Reshaping a minibinder against a cupin domain

A tryptophan in a short helix marks the binding site on this target, a cupin domain from Pseudonocardiaceae. Around it lie a proline-rich loop, strands bearing charged side chains, and the end of the chain. The binder was a helical protein of 93 residues. All structures and binding outcomes here were computed, and none was measured.

Target sequence: MSSVMQKAAFDDAAEDRHGGVAKRSVSLDGVTATRVRYDPGARWSIDMAPDAGSPTCPLPHVAVMVEGTLRVRMDDGSEQDFHAGEVMMLPGGHDAWPVGDQPAAFVELSRGTDYYH

Starting binder: SVYMQYYMMIKEALNNHGLNDPETQALMKRLENIIKEMDRLEIQSFKEEILLMRLLAQVRKGIEAGESDEQIRQKLRDGIDELQKAFEEYKNQ

This is the structural model for those sequences.
């Protein structure tokens, strides 16, 4: 990790979009931050699942909610709402959508391959 | 990276199933190399992520369905080929 302060803004990053789900990513010396934003009416099982070939997201998440409220339904049927300002930890096997007429967004941080060894 | 997370999930599924012959190892090394290059270029694309999700799903489905080792290897090979093609197209734009 660098000994120099670094910053980046998601609004300066290119938007990548799949249906009603968009992401922007920034990279800072071995760390990638990604903001994932669901438009109102978007839903993982509608927008992502057909192309992913999976009815639910297999990827576990540790993320900070930064906008709106995200409703998450786990494969076992349990549901929980995550509000802006909360940290969420999700196992793989979930569906997700914004509550109400507002978008929902969260930020994840990830490192390179050394994080998983 | 998110791409490497999918690699690790695929590797875990294959290891838990006991599929670790030399051909499978070579396929997994090929996949790892593609993902490392994607990470080096800082690719930020739903397309490649979705292809990795599909590959993981196909491997898990094959294992759950009791498919033969060669059938599962073929799913792995096909998914890696598709990812490689998409990544080459990305690099040429």
């Amino acid at each position: 990790m660098s000994s120099v302060m670094q910053k980046a803004a998601f609004d300066d990053a290119a938007e990548d979009r799949h249906g009603g789900v968009a992401k922007r990513s920034v990279s800072l010396d071995g760390v990638t931050a990604t903001r994932v934003r669901y438009d109102p009416g978007a839903r993982w099982s509608i927008d992502m699942a057909p192309d992913a070939g999976s009815p639910t997201c297999p990827l576990p998440h540790v993320a900070v909610m930064v906008e709106g409220t995200l409703r998450v339904r786990m494969d076992d049927g349990s549901e929980q709402d995550f509000h802006a300002g909360e940290v969420m930890m999700l196992p793989g096997g979930h569906d997700a959508w914004p509550v109400g007429d507002q978008p929902a967004a969260f930020v994840e941080l990830s490192r390179g391959t050394d994080y998983y060894h | 990276s998110v791409y490497m997370q999918y690699y690790m999930m695929i590797k875990e599924a294959l290891n838990n199933h006991g599929l670790n012959d030399p051909e499978t190892q070579a396929l997994m090394k090929r996949l790892e190399n593609i993902i490392k290059e994607m990470d080096r270029l800082e690719i930020q694309s739903f397309k490649e992520e979705i292809l990795l999700m599909r590959l993981l799903a196909q491997v898990r489905k094959g294992i759950e369905a009791g498919e033969s080792d060669e059938q599962i290897r073929q799913k792995l090979r096909d998914g890696i080929d598709e990812l490689q093609k998409a990544f080459e197209e990305y690099k040429n734009q």

In the starting model, the binder's first helix lay against the target's Pro58, Leu59, Pro60, Thr113 and Tyr116. Its third helix placed Phe46 among the target's His18, Val21 and Met48, Glu49 beside Lys23, and Met53 against Trp44. Each candidate was built from the baseline, the best design so far, and compared with it. All changes were in the binder.

Where Y3W/Q5E/K61Y was made, predicted affinity slipped, and the changes were dropped. Binder Tyr3 had grazed the target's Lys23, Gln5 had touched Leu59 and hydrogen-bonded to Tyr116, and Lys61 had bonded to the Gly53 backbone. The candidate could not be placed reliably, so the fate of those contacts was unknown.

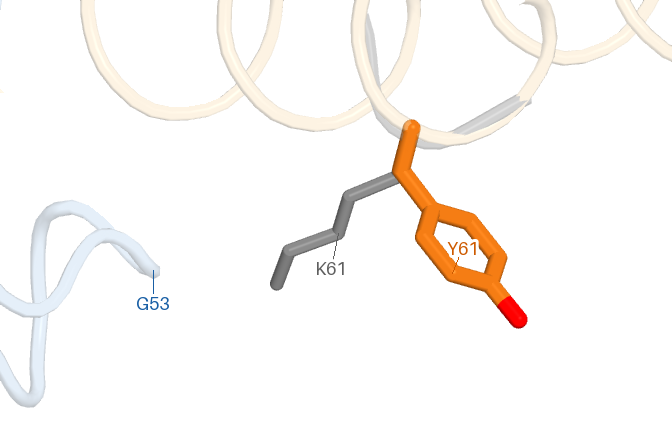
K61Y laid onto the earlier pose near target Gly53, with the old side chain gray, the new one orange and target residues blue. The close-ups each come from a single predicted structure, whose polar contacts are dashed; the discussion ignores those that don't recur across predictions.

With V2T/E42R, modelled recognition of the target improved greatly, and this became the baseline. Binder Thr2 touched the target's Leu59 as valine had. In the loop before the third helix, Arg42 rested against target Ser27, which glutamate had only brushed. A positive charge may suit the nearby target Asp29, though neither change was tested alone. The gain came despite binder Met4 loosening from Thr113 and Gln5 leaving Tyr116.

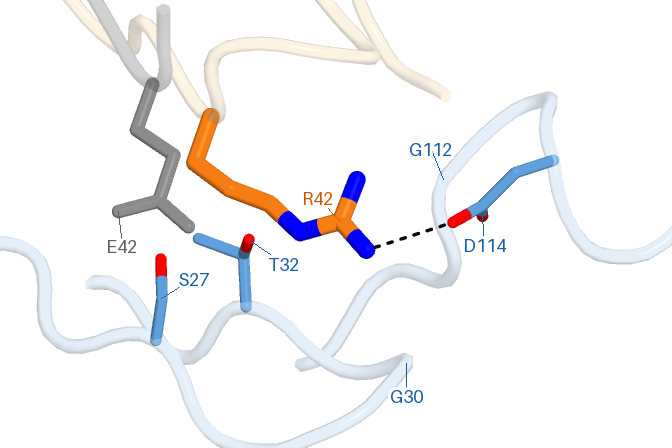
E42R with target Ser27, Gly30, Thr32, Gly112 and Asp114.

M4I/K36E/Q44H raised predicted affinity and was carried forward. Binder Ile4 settled against the target's Thr113 and Tyr116, where methionine had made only a glancing contact. Glu36, in the second helix, met Thr113 and hydrogen-bonded to His117, while His44 kept glutamine's contacts with Ser25 and Thr32. Binder Ser1, Asp39 and Arg42 also gained hydrogen bonds, suggesting a better fit along this whole edge.

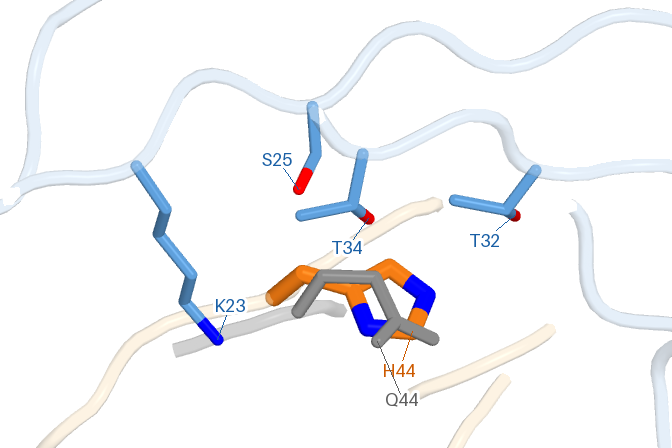
Q44H with target Lys23, Ser25, Thr32 and Thr34.

The computed binding call for N15D/P22A/E48F was a gain, and all three changes were kept. These positions, in the first three helices, had no lasting target contact before or after. Elsewhere, binder Ser1 traded a backbone bond with target Arg111 for one with Thr32, Ile4 reached Gly112, and Glu32 lay against His117. Any benefit was probably indirect, through the binder's own structure.

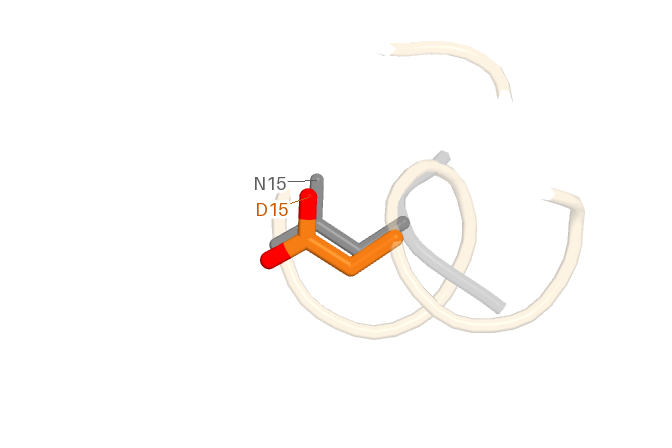
N15D, with no target residue close enough to draw.

Upon T2M/N16K/R40K, the complex was predicted to form about as readily, so the baseline stayed. The longer Met2 reached beyond the target's Leu59 to Glu108 and Ser110, while binder positions 16 and 40 remained clear of the target. Binder Met9 gained Pro60, but Glu32 lost its hold on His117. Added contact did not amount to a better design.

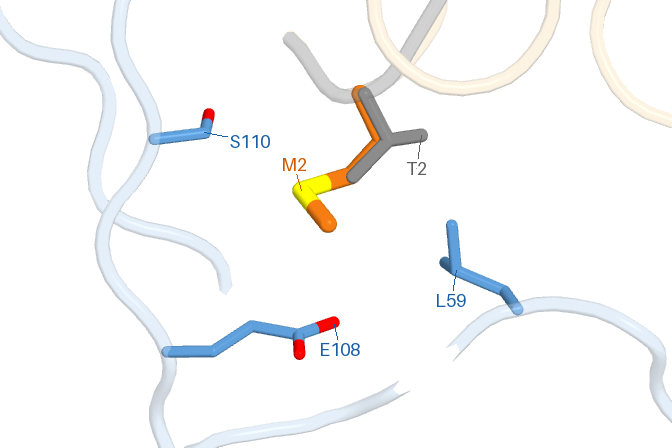
T2M with target Leu59, Glu108 and Ser110.

When E49Y/K61D was introduced, the predicted complex was far weaker, and the candidate was rejected. Binder Glu49 had formed a salt bridge with the target's Lys23, which neutral tyrosine cannot make. Aspartate likewise cannot donate lysine's hydrogen bond to the Gly53 backbone. Either loss could have mattered, but no dependable arrangement emerged to show which.

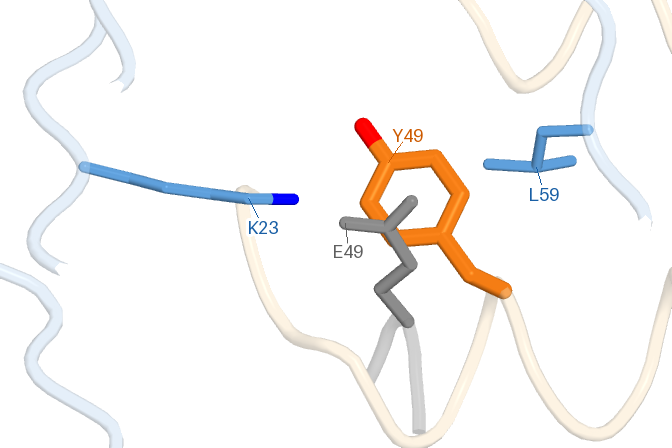
E49Y with target Lys23 and Leu59.

Where S1H/T2H/F46E was made, modelled affinity fell sharply, and the baseline held. Binder His1 and His2 found hydrogen bonds to the target's Ser25 and Glu108. Glu46 bonded to His18 and paired with Lys23, but it lacked phenylalanine's contacts with Val21 and Met48 and sat near the like charge of Asp16. The new polar bonds may have been poor payment for an aromatic ring in a partly hydrophobic pocket.

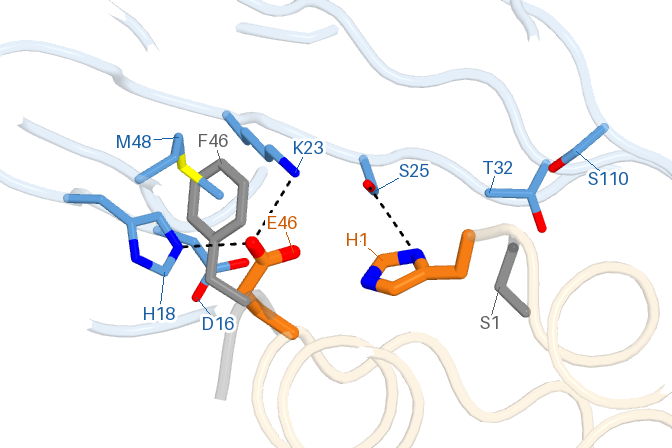
F46E and S1H with target Asp16, His18, Lys23, Ser25, Thr32, Met48 and Ser110.

With I4L/E32T/R42E, predicted recognition deteriorated, and nothing was kept. Binder Leu4 shifted from the target's Gly112 and Thr113 toward Tyr115, still touching Tyr116, and the short Thr32 no longer reached His117. Binder Arg42 had by now formed a salt bridge with target Asp29. Glutamate hydrogen-bonded to Ser27 but gave up that pairing, one plausible cost among several.

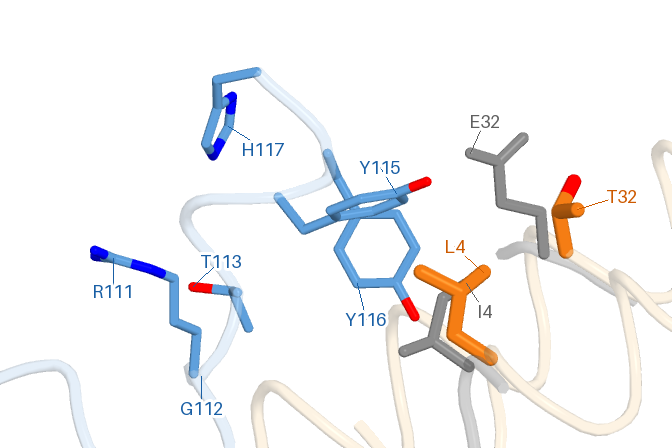
I4L and E32T with target Arg111, Gly112, Thr113, Tyr115, Tyr116 and His117.

R42S/F46R lowered predicted affinity steeply and was discarded. Serine lacks the length and charge with which binder Arg42 met the target's Asp29. Arginine at position 46 would bring a positive charge to the pocket that phenylalanine had filled, beside target Arg17 and Lys23. These explanations remained inferences, since the candidate's placement was uncertain.

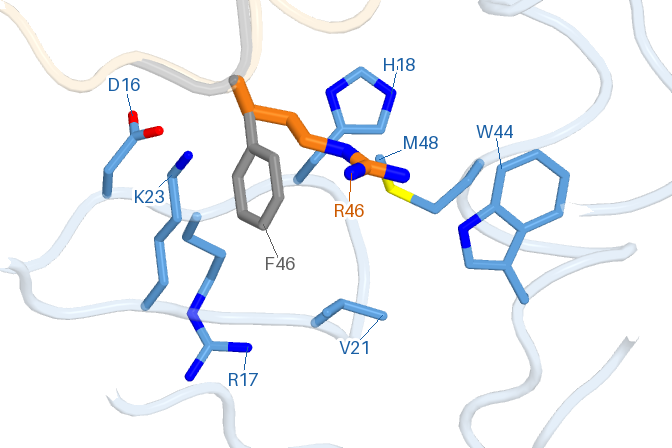
F46R laid onto the earlier pose with target Asp16, Arg17, His18, Val21, Lys23, Trp44 and Met48.

The computed call for Y90L was stronger binding, and it entered the baseline. Neither tyrosine nor leucine at this position in the binder's fourth helix held any contact with the target. A few contacts elsewhere even disappeared, including binder Ile4 with target Gly112 and Phe46 with Ala22. The interface did not explain this gain.

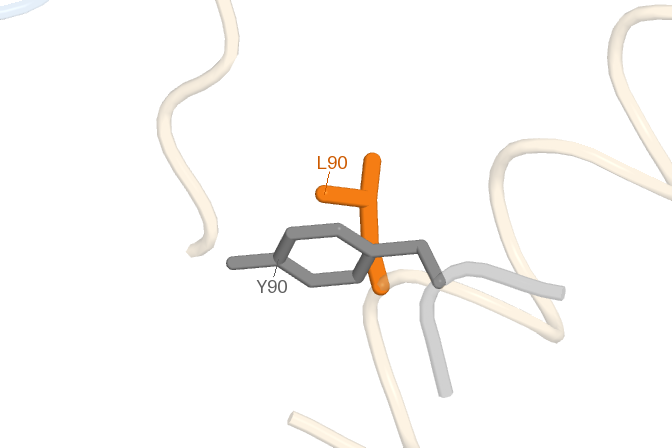
Y90L, with no target residue close enough to draw.

Upon F46Y/R54Q, the complex was predicted to form far less readily, and the changes were set aside. Tyrosine adds only a hydroxyl to binder Phe46, but a snug pocket might offer that group neither room nor a partner. Binder Arg54 had hydrogen-bonded to the backbone of target Asp51, which the shorter glutamine might not reach. With no trustworthy model of the complex, the two effects could not be separated.

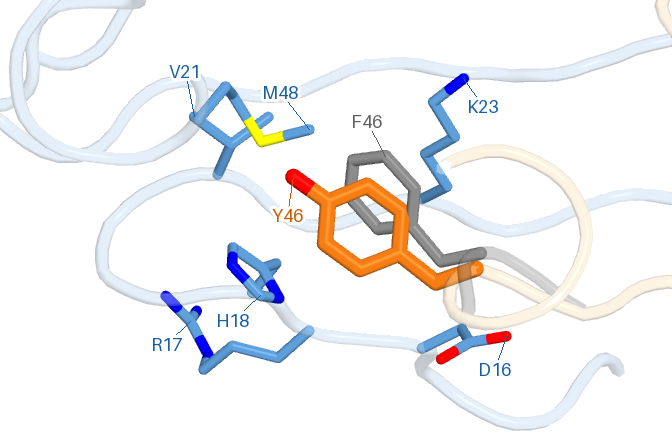
F46Y laid onto the earlier pose with target Asp16, Arg17, His18, Val21, Lys23 and Met48.

When I4V/I35V/D39F was introduced, the modelled complex was weaker, so the baseline stood. The smaller Val4 touched the target's Gly112 and Thr113 but lost Tyr116, and binder Val35 lost isoleucine's faint contact with Thr113. Phe39 spread across target Gly30, Val31, Arg111 and Gly112, replacing aspartate's hydrogen bond to the Thr113 backbone. Broader coverage apparently did not offset the losses.

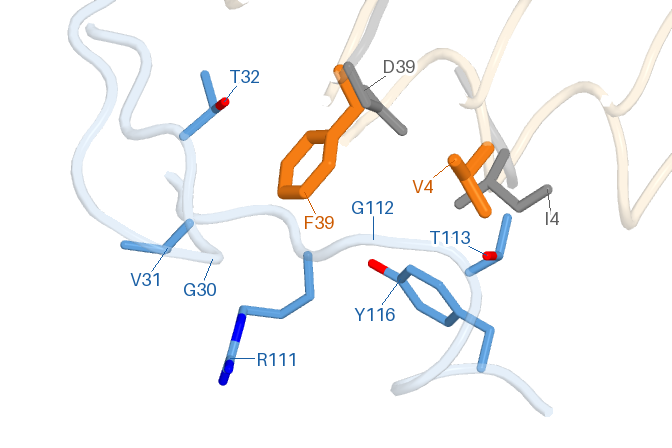
D39F and I4V with target Gly30, Val31, Thr32, Arg111, Gly112, Thr113 and Tyr116.

Where M9Y/D39V/R42L was made, predicted affinity dropped a long way, and the candidate was not kept. Binder Tyr9 retained the target's Leu59 and Pro60 but lost Pro58. Val39 touched Gly112 without bonding to Thr113, and Leu42 rested on Ser27 with neither arginine's backbone hydrogen bond nor its salt bridge to Asp29. Hydrophobic side chains seemed poor substitutes along this polar edge.

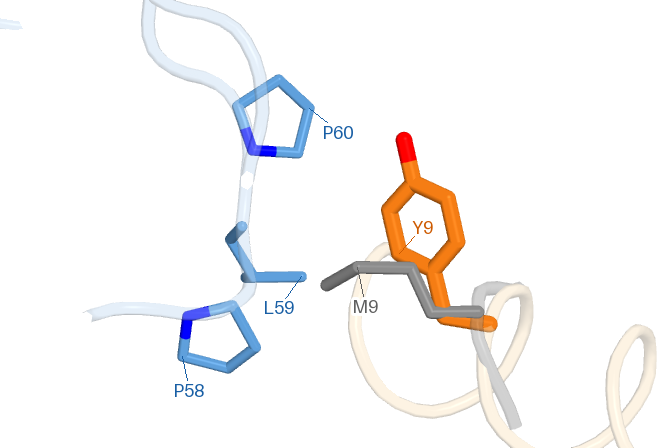
M9Y with target Pro58, Leu59 and Pro60.

With T2F/I4Q/E32L, computed recognition worsened, leaving the baseline in place. Binder Phe2 left the target's Leu59 for a patch that included Thr32, Thr34, Glu108 and Ser110. Gln4 hydrogen-bonded to Thr113 but no longer lay against Tyr116, and Leu32 lost glutamate's bond to His117. Binder Met8 also left Tyr116, so a looser grip on the end of the target chain may have contributed.

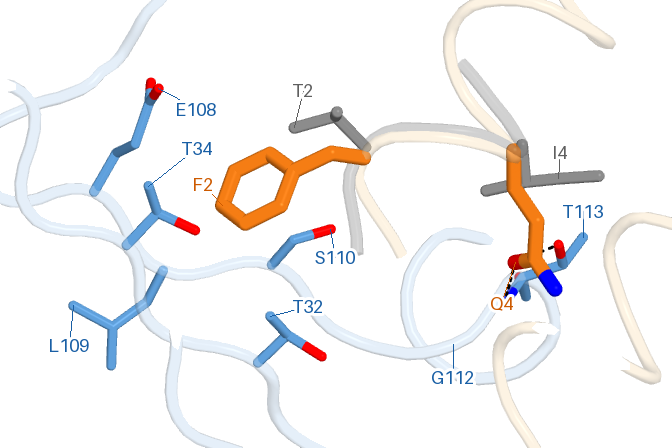
T2F and I4Q with target Thr32, Thr34, Glu108, Leu109, Ser110, Gly112 and Thr113.

T2V/I4M/R42G reduced predicted affinity markedly and was dropped. Binder Val2 still touched the target's Leu59, but Met4 made none of isoleucine's contacts with Thr113 and Tyr116. Gly42, having no side chain, let go of Ser27 and Asp29, and binder Ser1 lost its backbone bonds. The result fitted the earlier gains that accompanied Ile4 and Arg42, without isolating either.

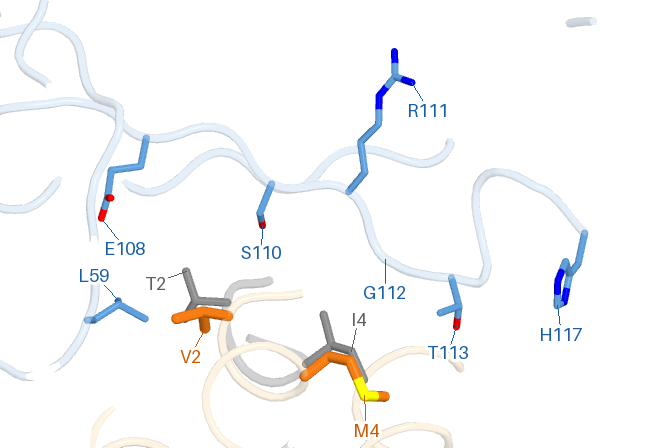
I4M and T2V with target Leu59, Glu108, Ser110, Arg111, Gly112, Thr113 and His117.

The predicted binding call for R60I was a loss, and arginine stayed. Binder Arg60, in the third helix, had only skimmed the target's Pro58, and isoleucine made no lasting contact. So faint an interaction hardly explained the result. The lost charge, or a branched residue less suited to a helix, might have contributed.

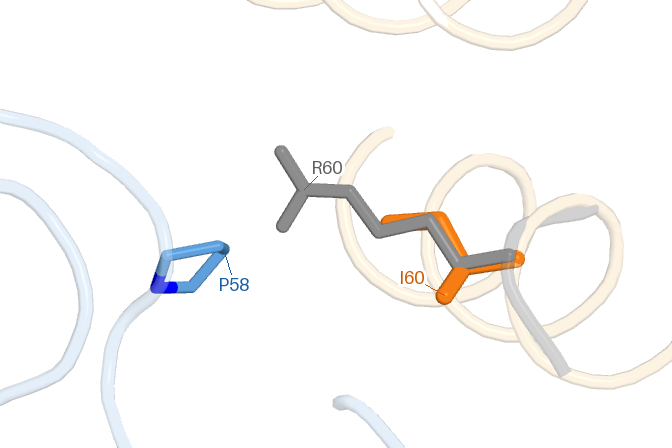
R60I with target Pro58.

Upon H44T, the modelled complex formed about as readily, and histidine was retained. Binder His44 had lain against the target's Ser25 and Thr32 and hydrogen-bonded to Ser27. Threonine kept only the Ser25 contact, suggesting that the others added little and that this loop position could accept a small polar residue.

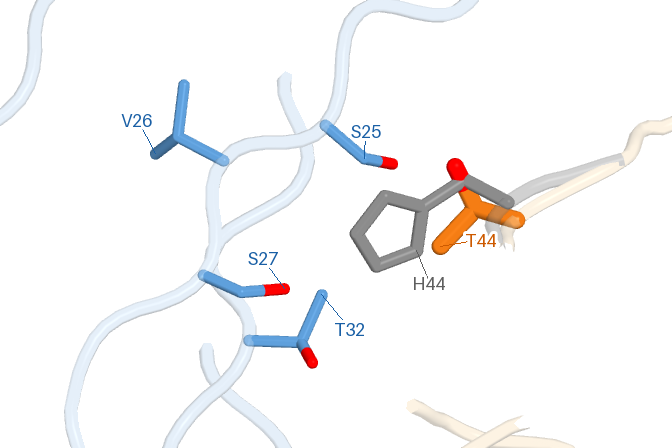
H44T with target Ser25, Val26, Ser27 and Thr32.

When H44R/S45L/A57P was introduced, the predicted complex was much weaker, and the candidate was rejected. Arg44 put a long, charged side chain where histidine had met the target's Ser25, and Leu45 added bulk where serine had brushed Asp16. Pro57 replaced an alanine near target Ala52, Gly53 and Ser54 and might have kinked the binder's third helix. No reliable placement was found to test these ideas.

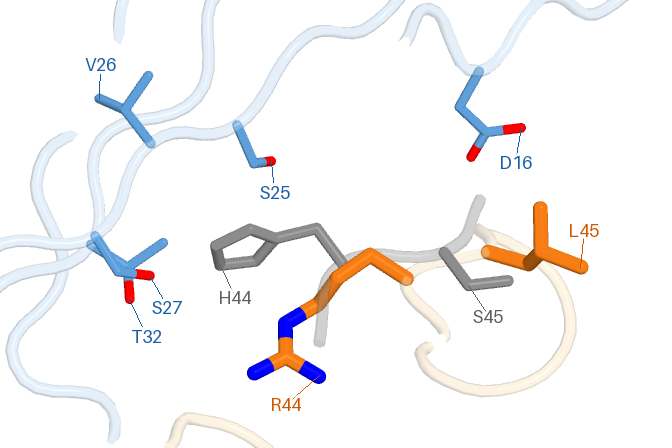
H44R and S45L with target Asp16, Ser25, Val26, Ser27 and Thr32.

Where D39T/R60W was made, computed affinity declined steeply, and neither change was kept. Binder Thr39 touched the target's Gly112 and Thr113 but lacked aspartate's hydrogen bond to the backbone. Trp60 lay more fully against Pro58, while binder Met8 lost Tyr116 and Met9 lost Leu59. Every replacement of Asp39 had now removed that bond and fared worse, though always alongside other changes.

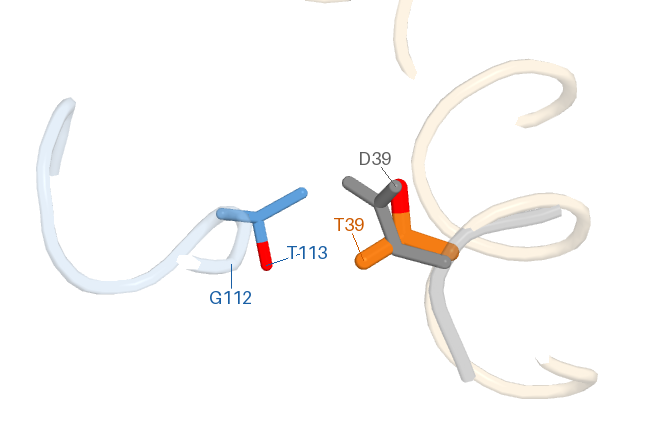
D39T with target Gly112 and Thr113.

The best design overall was the Y90L candidate, which also carried V2T/E42R, M4I/K36E/Q44H and N15D/P22A/E48F. It was predicted to bind far better than the starting design, with a confidently modelled interface.

Final binder: STYIQYYMMIKEALDNHGLNDAETQALMKRLENIIEEMDRLRIHSFKFEILLMRLLAQVRKGIEAGESDEQIRQKLRDGIDELQKAFEELKNQ

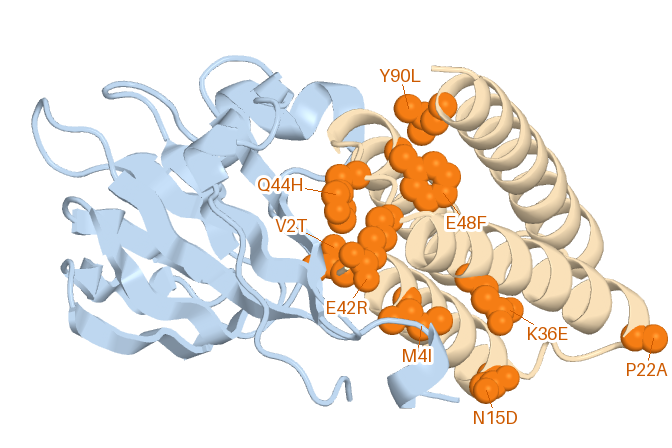
The final complex, with the target pale blue, the binder pale orange and side chains that differ from the start as orange spheres.

The predictions favored a hydrophobic centre bordered by well-matched polar groups. In the binder's third helix, that meant phenylalanine at 46 among the target's His18, Val21 and Met48, with Ile50 alongside, Met53 against Trp44 and Leu56 against Pro58. In the first helix, it meant isoleucine at 4 against Thr113 and Tyr116, and methionine at 9 across Pro58, Leu59 and Pro60. Around these, the favored pairings were binder Arg42 with target Ser27 and Asp29, Glu49 with Lys23, Glu32 with His117, Asp39 with the Thr113 backbone, and Arg54 with the Asp51 backbone. Binder position 44 accepted histidine or threonine, and Leu90 helped for reasons the contacts did not reveal.

The predictions argued against charge or a hydroxyl at binder position 46, removing the charges at 39, 42 or 49, replacing Ile4 or Arg60, and putting proline in the third helix. Most of these lessons came from grouped changes, so they are less certain for any one residue. Extra bulk or contact alone was no sign of better predicted binding, especially when it displaced a matched charge or hydrogen bond.